The target is Group-specific protein from Bacillales.

Target sequence: MFNFLKRKKLIKDNLKGMATLMYRDVSEDTWDKENLTKRNLDFSIESIRIIDMYVKRLMNTEKGIELLNNHFDNFVVRIGAYIGEVIKNNINQDIYWYEFDSVYVYSSALEEIHGSEKPYSLLYSKKRDIVILPLLETKHLLEGNSRYSNFLTYVEEMIKKNS

Starting minibinder sequence: MNGESKDPRFNKLLKEALKDTSEAIYDLIKSGGKKINQELADKILEIYLKLSKDDIEMMEGKIGEYFLHNKEKRRAMVKIFDVAEEKLAAQ

In silico complex, binder last:
């Protein structure tokens, strides 16, 4: 039997539910309640401006920094899932969420980012062998360690480059 | 971010769904990824039938966060949610 072929299969993930927590699981902060809404976070490219404002507010206050430090992985996954869904929706290609390890085994495109980075789920196009790493780039943006100036710039570049 | 829902009905259904999903995950892993417990998938369907599409998305998101750091359980969870959603679409 071909059980060894299971090890080389792409393994899908689904981060849409966590993306929606950006507007469904919102803090009591007045700005958050007024701006992190389903109407505003409509998965459009323009909605990324609200993500950038939100992150700026988190990073510029003592309470925001404390929240970010205490819940860092949740922020990475929620924001990363949201911007990843925006990228996915704006690329008219066969792009889906996959587990990191399944894409690494299937495609050598990920070798350069191995090492100490967390192996977050990612967007991959099998047809074009294209890898997009919204969760990793969210981590870098939240750490102030990204080559992109903000989330909107990153998202626009990913859509432009891979359309 | 990270606020609790103020909807007691949703919170009760979330607790039920997390329990049923956790049990389905255990069964699927125990079977080597081969057998989805259809009785538990049907219980999850019963919960989905009581929820809007938006609330199903929120529930899957919250359960997804619960298993955030367990790759094997997340893989099983995704398969279980796919089955429950297929059952819902067949209604």
């Amino acid at each position: 039997m071909f059980n060894f072929l299971k090890r080389k299969k792409l393994i899908k993930d689904n981060l849409k539910g966590m993306a929606t927590l950006m507007y469904r699981d919102v803090s009591e902060d007045t700005w958050d309640k007024e701006n992190l809404t389903k109407r505003n976070l409509d998965f459009s490219i323009e909605s990324i401006r609200i993500i950038d404002m939100y992150v700026k507010r988190l990073m510029n206050t003592e309470k925001g920094i404390e929240l970010l430090n205490n819940h860092f992985d949740n922020f990475v996954v929620r924001i990363g899932a949201y911007i990843g869904e925006v990228i996915k929706n704006n690329i008219n290609q066969d792009i889906y969420w996959y587990e990191f390890d399944s894409v690494y085994v299937y495609s050598s495109a990920l070798e350069e980012i191995h090492g100490s980075e967390k192996p977050y789920s990612l967007l991959y196009s099998k047809k074009r062998d294209i890898v997009i790493l919204p969760l990793l780039e969210t981590k870098h943006l939240l750490e102030g360690n990204s080559r992109y100036s903000n989330f909107l710039t990153y998202v626009e570049e990913m859509i432009k480059k891979n359309s | 971010m990270n606020g609790e829902s103020k909807d007691p009905r949703f919170n009760k259904l979330l607790k039920e769904a997390l329990k049923d999903t956790s049990e389905a995950i255990y069964d699927l892993i125990k079977s080597g990824g081969k057998k989805i417990n259809q009785e538990l998938a049907d219980k999850i369907l019963e919960i989905y039938l009581k929820l809007s599409k938006d609330d199903i998305e929120m529930m899957e998101g919250k359960i997804g966060e619960y298993f955030l750091h367990n790759k094997e359980k997340r893989r099983a969870m995704v398969k279980i949610f796919d089955v429950a959603e297929e059952k819902l679409a067949a209604q």

The structures and binding outcomes described here are all computed predictions, with no measurements behind them.

The first mutant changes the binder's E to Q at position 57 and R to P at position 74. Its predicted affinity is greatly diminished versus the running best, which for now is the starting design. Before the edits, E57 in helix 3 only grazes target K16, G17 and T20, while R74 in helix 4 forms a salt bridge with target D13. The mutant cannot be placed reliably on the target. Proline removes the charge and tends to break helices, making it the likelier culprit, though the edits are not tested separately.

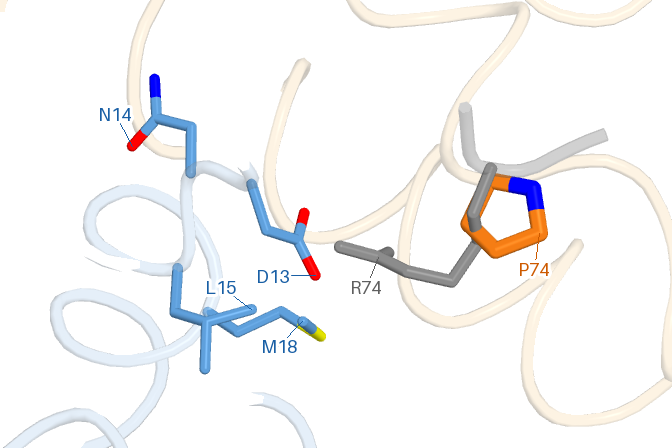
R to P at position 74, overlaid on the earlier pose, with the old side chain gray, the new one orange and target D13, N14, L15 and M18 blue. Only one of the repeated predictions is pictured each time, with dashes for its possible hydrogen bonds; only those that persist from model to model count as bonds in the text.

The next mutant combines E to D at position 65 with R to E at position 75. Computed against the running best, the outcome is strongly negative for binding. Binder E65, in helix 3, lies against target M18 and L21 and pairs with target R78. Binder R75, in helix 4, touches target I11 and pairs with target E99. No dependable complex emerges for the mutant. The shorter aspartate may not reach its partner, and the reversed charge at position 75 may repel target E99.

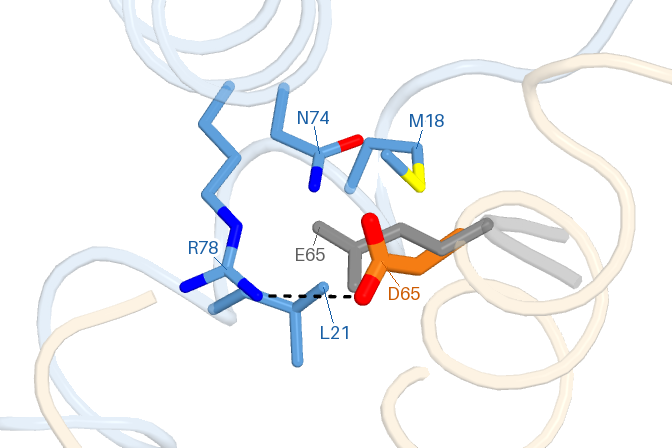
E to D at position 65, with target M18, L21, N74 and R78.

For M to V at position 1 together with R to W at position 74, the bottom line is poorer predicted binding. M1, in the binder's opening loop, rests on target F75 and R78. Valine has less reach, and tryptophan cannot replace the salt bridge to target D13. Either could matter, but the mutant's placement is too uncertain to tell.

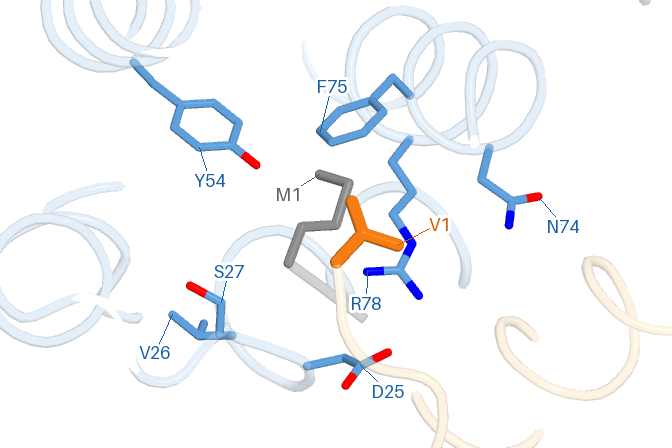
M to V at position 1, with target D25, V26, S27, F75 and R78.

Changing G to S at position 61 and E to W at position 65 is predicted to weaken binding greatly. Binder G61, in helix 3, lightly brushes target G17, M18 and L21. Both edits add bulk on that helix face, and tryptophan also removes the charge that pairs with target R78. Without a trustworthy model of this complex, crowding and lost charge remain plausible inferences.

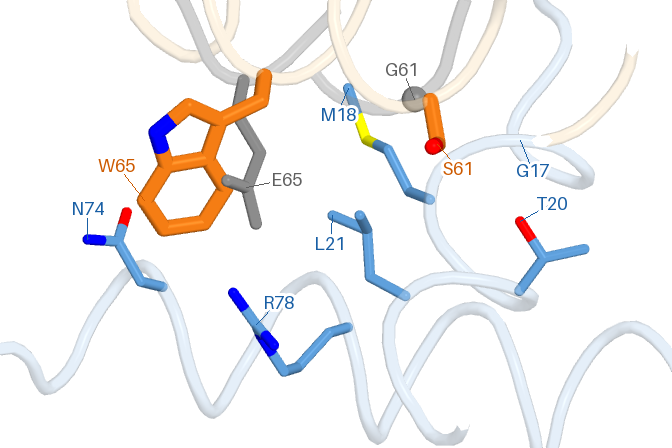
G to S at position 61 and E to W at position 65, with target G17, M18, L21 and R78.

After E to Q at position 65 alone, the tentative prediction is reduced binding. This mutant also has no reliable placement, but it makes a cleaner comparison, because glutamine keeps roughly the shape of glutamate while dropping its charge. The salt bridge to target R78 therefore seems worth having, even with the like-charged target D25 nearby.

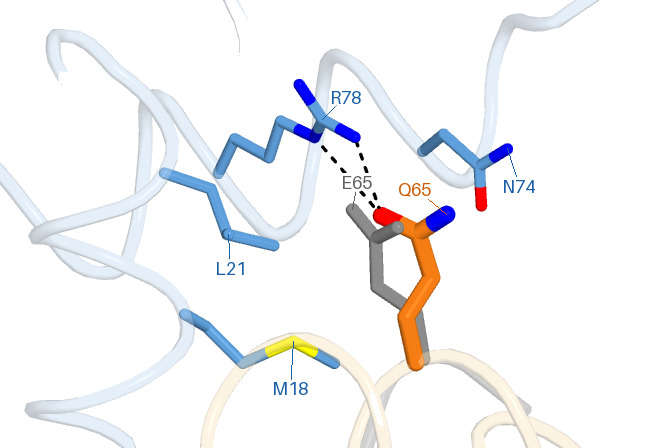
E to Q at position 65, with target M18, L21, N74 and R78.

With N to H at position 2, predicted affinity stays about level with the running best. Binder N2 makes a backbone-to-backbone hydrogen bond with target D25. Histidine instead leans on target H71 and N74, while binder K62 loses its packing against target D25. The gains and losses appear to cancel, and the edit is not kept.

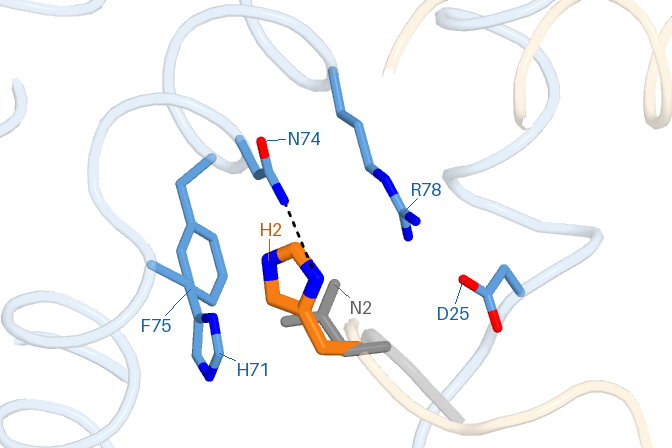
N to H at position 2, with target D25, H71, N74, F75 and R78.

For E to R at position 4, the computed outcome is essentially flat for binding. Binder E4, in the opening loop, only skims target D25, whereas arginine forms a salt bridge with target E28. However, binder K6 loses its own bridge to that residue, so one partner may simply replace another. Gains elsewhere, including a bridge from binder E57 to target R24, bring no clear benefit, and the running best stands.

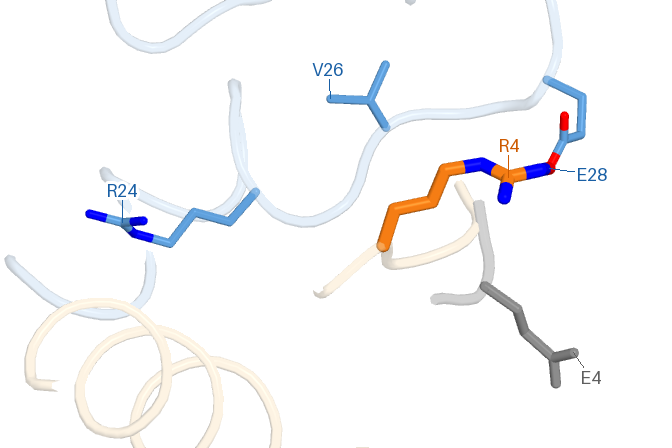
E to R at position 4, with the old binder overlaid on the new pose near target R24, V26 and E28.

The bottom line on L to Y at position 68 plus H to K at position 69 is that predicted binding is largely unaffected. In the loop between helices 3 and 4, binder L68 touches target D73 and V77, and binder H69 touches target D73. Tyrosine reaches target M18, V77 and Y120 and hydrogen-bonds to the backbone of target S121, while lysine adds a salt bridge to target D73. Losses between binder K6 and target E28, and in the packing of binder K62 against target D25, may offset this. Neither edit is carried forward.

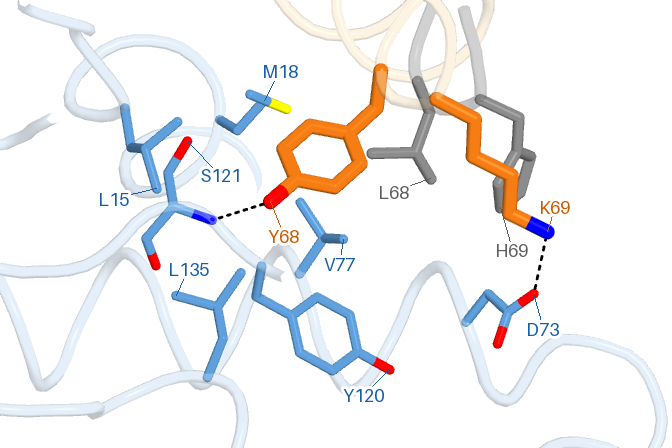
L to Y at position 68 and H to K at position 69, with target M18, D73, V77, Y120 and S121.

Changing N to F at position 2 is predicted to strengthen binding greatly. The residue still makes a backbone hydrogen bond to target D25, and its ring now nestles among target L67, H71, N74, F75 and R78. Binder M1 exchanges contact with target R78 for D25, V26 and S27. A large nonpolar ring probably fills this partly hydrophobic patch better than asparagine or the smaller, more polar histidine. This mutant becomes the running best.

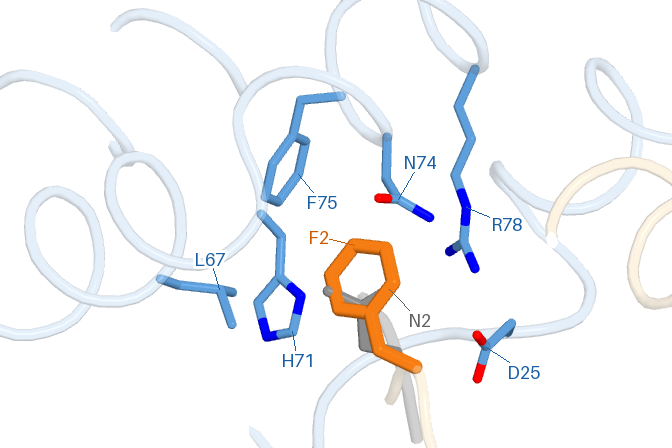
N to F at position 2, with target D25, L67, H71, N74, F75 and R78.

Binding after H to K at position 69 alone is tentatively predicted to be unchanged. Lysine trades packing against target D73 for a salt bridge with it, but also sits near the positive target K118. Attraction and repulsion may balance, and binder H69 stays.

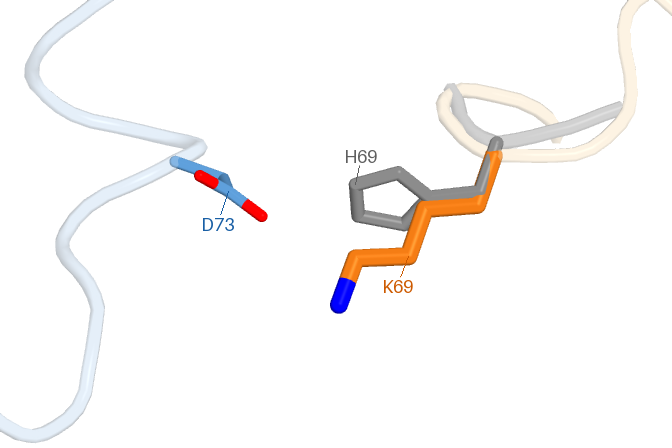
H to K at position 69, with target D73.

With M to Y at position 1, predicted affinity is diminished versus the running best. Methionine lies along target D25, V26, S27 and F75. Tyrosine keeps target F75, adds L67 and hydrogen-bonds to target D32 and Y54, but leaves the D25 to S27 loop. Binder E57 also loses contact with target T20. The new hydrogen bonds, which must compete with water, may not repay those losses, and the edit is dropped.

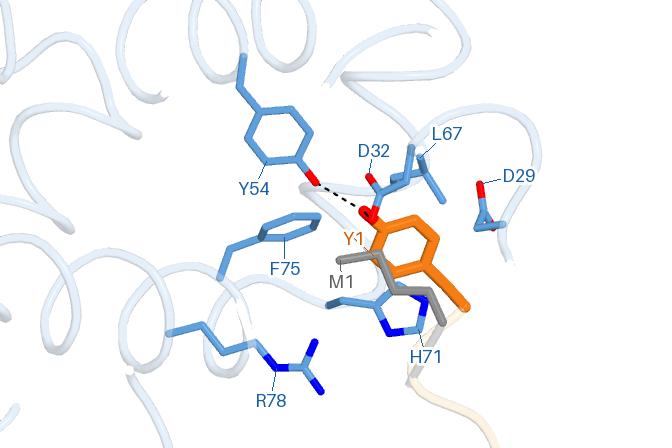
M to Y at position 1, with target D32, Y54, L67 and F75.

Computed against the running best, M to Q at position 58 is positive for binding. In helix 3, methionine simply rests against target R24. Glutamine fits against target T20, L21 and R24, hydrogen-bonding to R24 and to the T20 backbone. The binder's opening loop also adjusts: M1 gives up target D25, V26 and S27 for a backbone hydrogen bond to target R78, and binder S5 and K6 gain hydrogen bonds to target D25. A polar side chain seems to suit this spot, and the mutant becomes the running best.

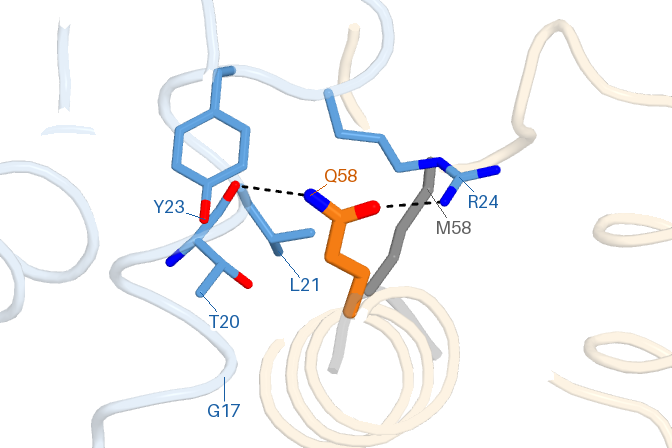
M to Q at position 58, with target T20, L21 and R24.

For M to D at position 1, the bottom line is much poorer predicted binding. The contact with target F75 and the hydrogen bond to target R78 give way to glancing contacts with target V26, S27 and H71. Binder S5 and K6 lose their hydrogen bonds to target D25, and binder D7 loses a salt bridge to target R24. A short, charged side chain probably cannot anchor the loop as methionine does, so M1 stays.

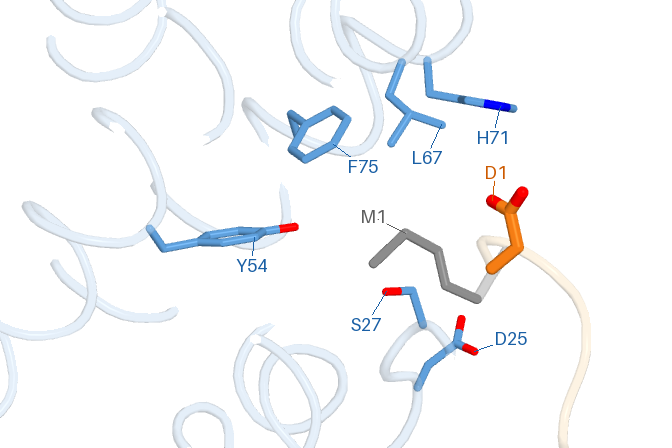
M to D at position 1, with target D25, S27, H71 and F75.

Changing G to L at position 61 is predicted to weaken binding sharply, and no reliable bound arrangement is found. Glycine, lacking a side chain, presumably lets helix 3 approach target G17, M18 and L21, where leucine would collide. This fits the earlier mutant carrying serine here and suggests that a light contact need not mean spare room. The running best keeps G61.

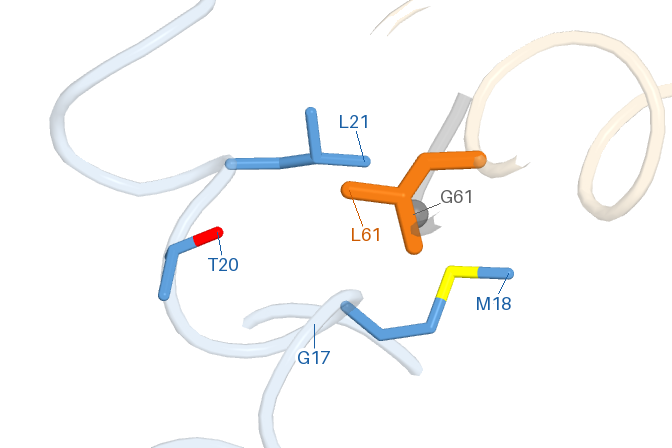
G to L at position 61, with target G17, M18, T20 and L21.

After D to L at position 55, binding is expected to be greatly reduced. Binder D55, in helix 3, forms a salt bridge with target R24, whereas leucine finds no lasting contact. The binder shifts, losing the hydrogen bonds from its M1 to target R78 and from its S5 and K6 to target D25. The charge pair probably helps hold the binder in position, and D55 is retained.

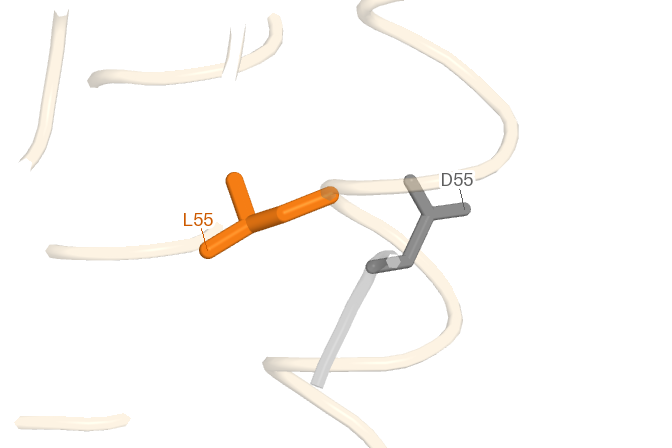
D to L at position 55, with the old binder overlaid on the new pose and no target residue near enough to draw.

With E to L at position 57 and Q to H at position 58, predicted affinity improves over the running best. In that design, binder E57 touches target K16 and forms a salt bridge with it. Leucine gives up the bridge but lies across target K16, G17 and T20. Histidine keeps the packing and hydrogen bond with target R24 while losing glutamine's contacts with target T20 and L21. Binder M1 returns to target D25, V26 and S27, and the loop hydrogen bonds gained with Q58 disappear. Broader nonpolar contact may explain the gain, but neither edit can be credited alone. Both are kept.

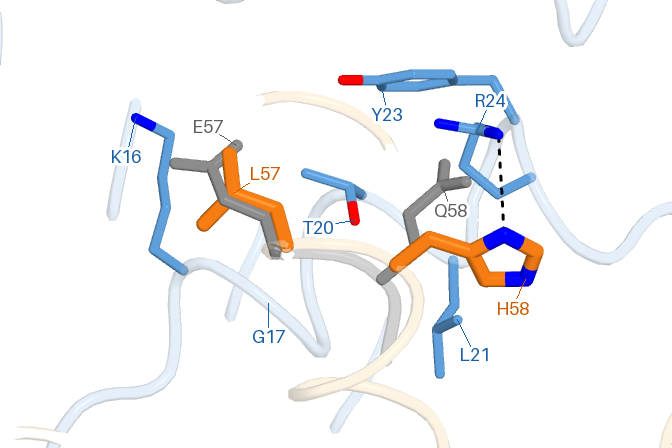
E to L at position 57 and Q to H at position 58, with target K16, G17, T20, L21 and R24.

The best design overall carries N to F at position 2, E to L at position 57 and M to H at position 58. It is predicted to bind far better than the start, with a confidently modelled interface.

Final sequence: MFGESKDPRFNKLLKEALKDTSEAIYDLIKSGGKKINQELADKILEIYLKLSKDDILHMEGKIGEYFLHNKEKRRAMVKIFDVAEEKLAAQ

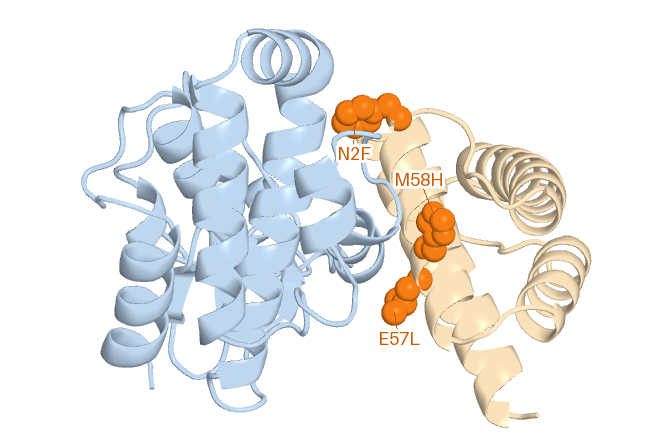
The final complex, with the target pale blue, the binder pale orange and the side chains that differ from the start as orange spheres.

For this target, the predictions favor a hydrophobic anchor in the binder's opening loop: phenylalanine at position 2 against target L67, H71, N74, F75 and R78, with a flexible methionine at position 1. Along helix 3, they favor aspartate at 55 and a hydrogen-bonding side chain at 58, both facing target R24, along with glycine at 61 and glutamate at 65 to reach target R78. Leucine at 57 does well, at least beside histidine at 58. In helix 4, binder K71, R74 and R75 pair with target D101, D13 and E99, respectively, although their separate contributions are untested.

The predictions argue against tyrosine or aspartate at binder position 1, bulk at 61, and removing the negative charge at 55 or 65. Extra salt bridges from loop positions 4 and 69 bring no clear predicted gain.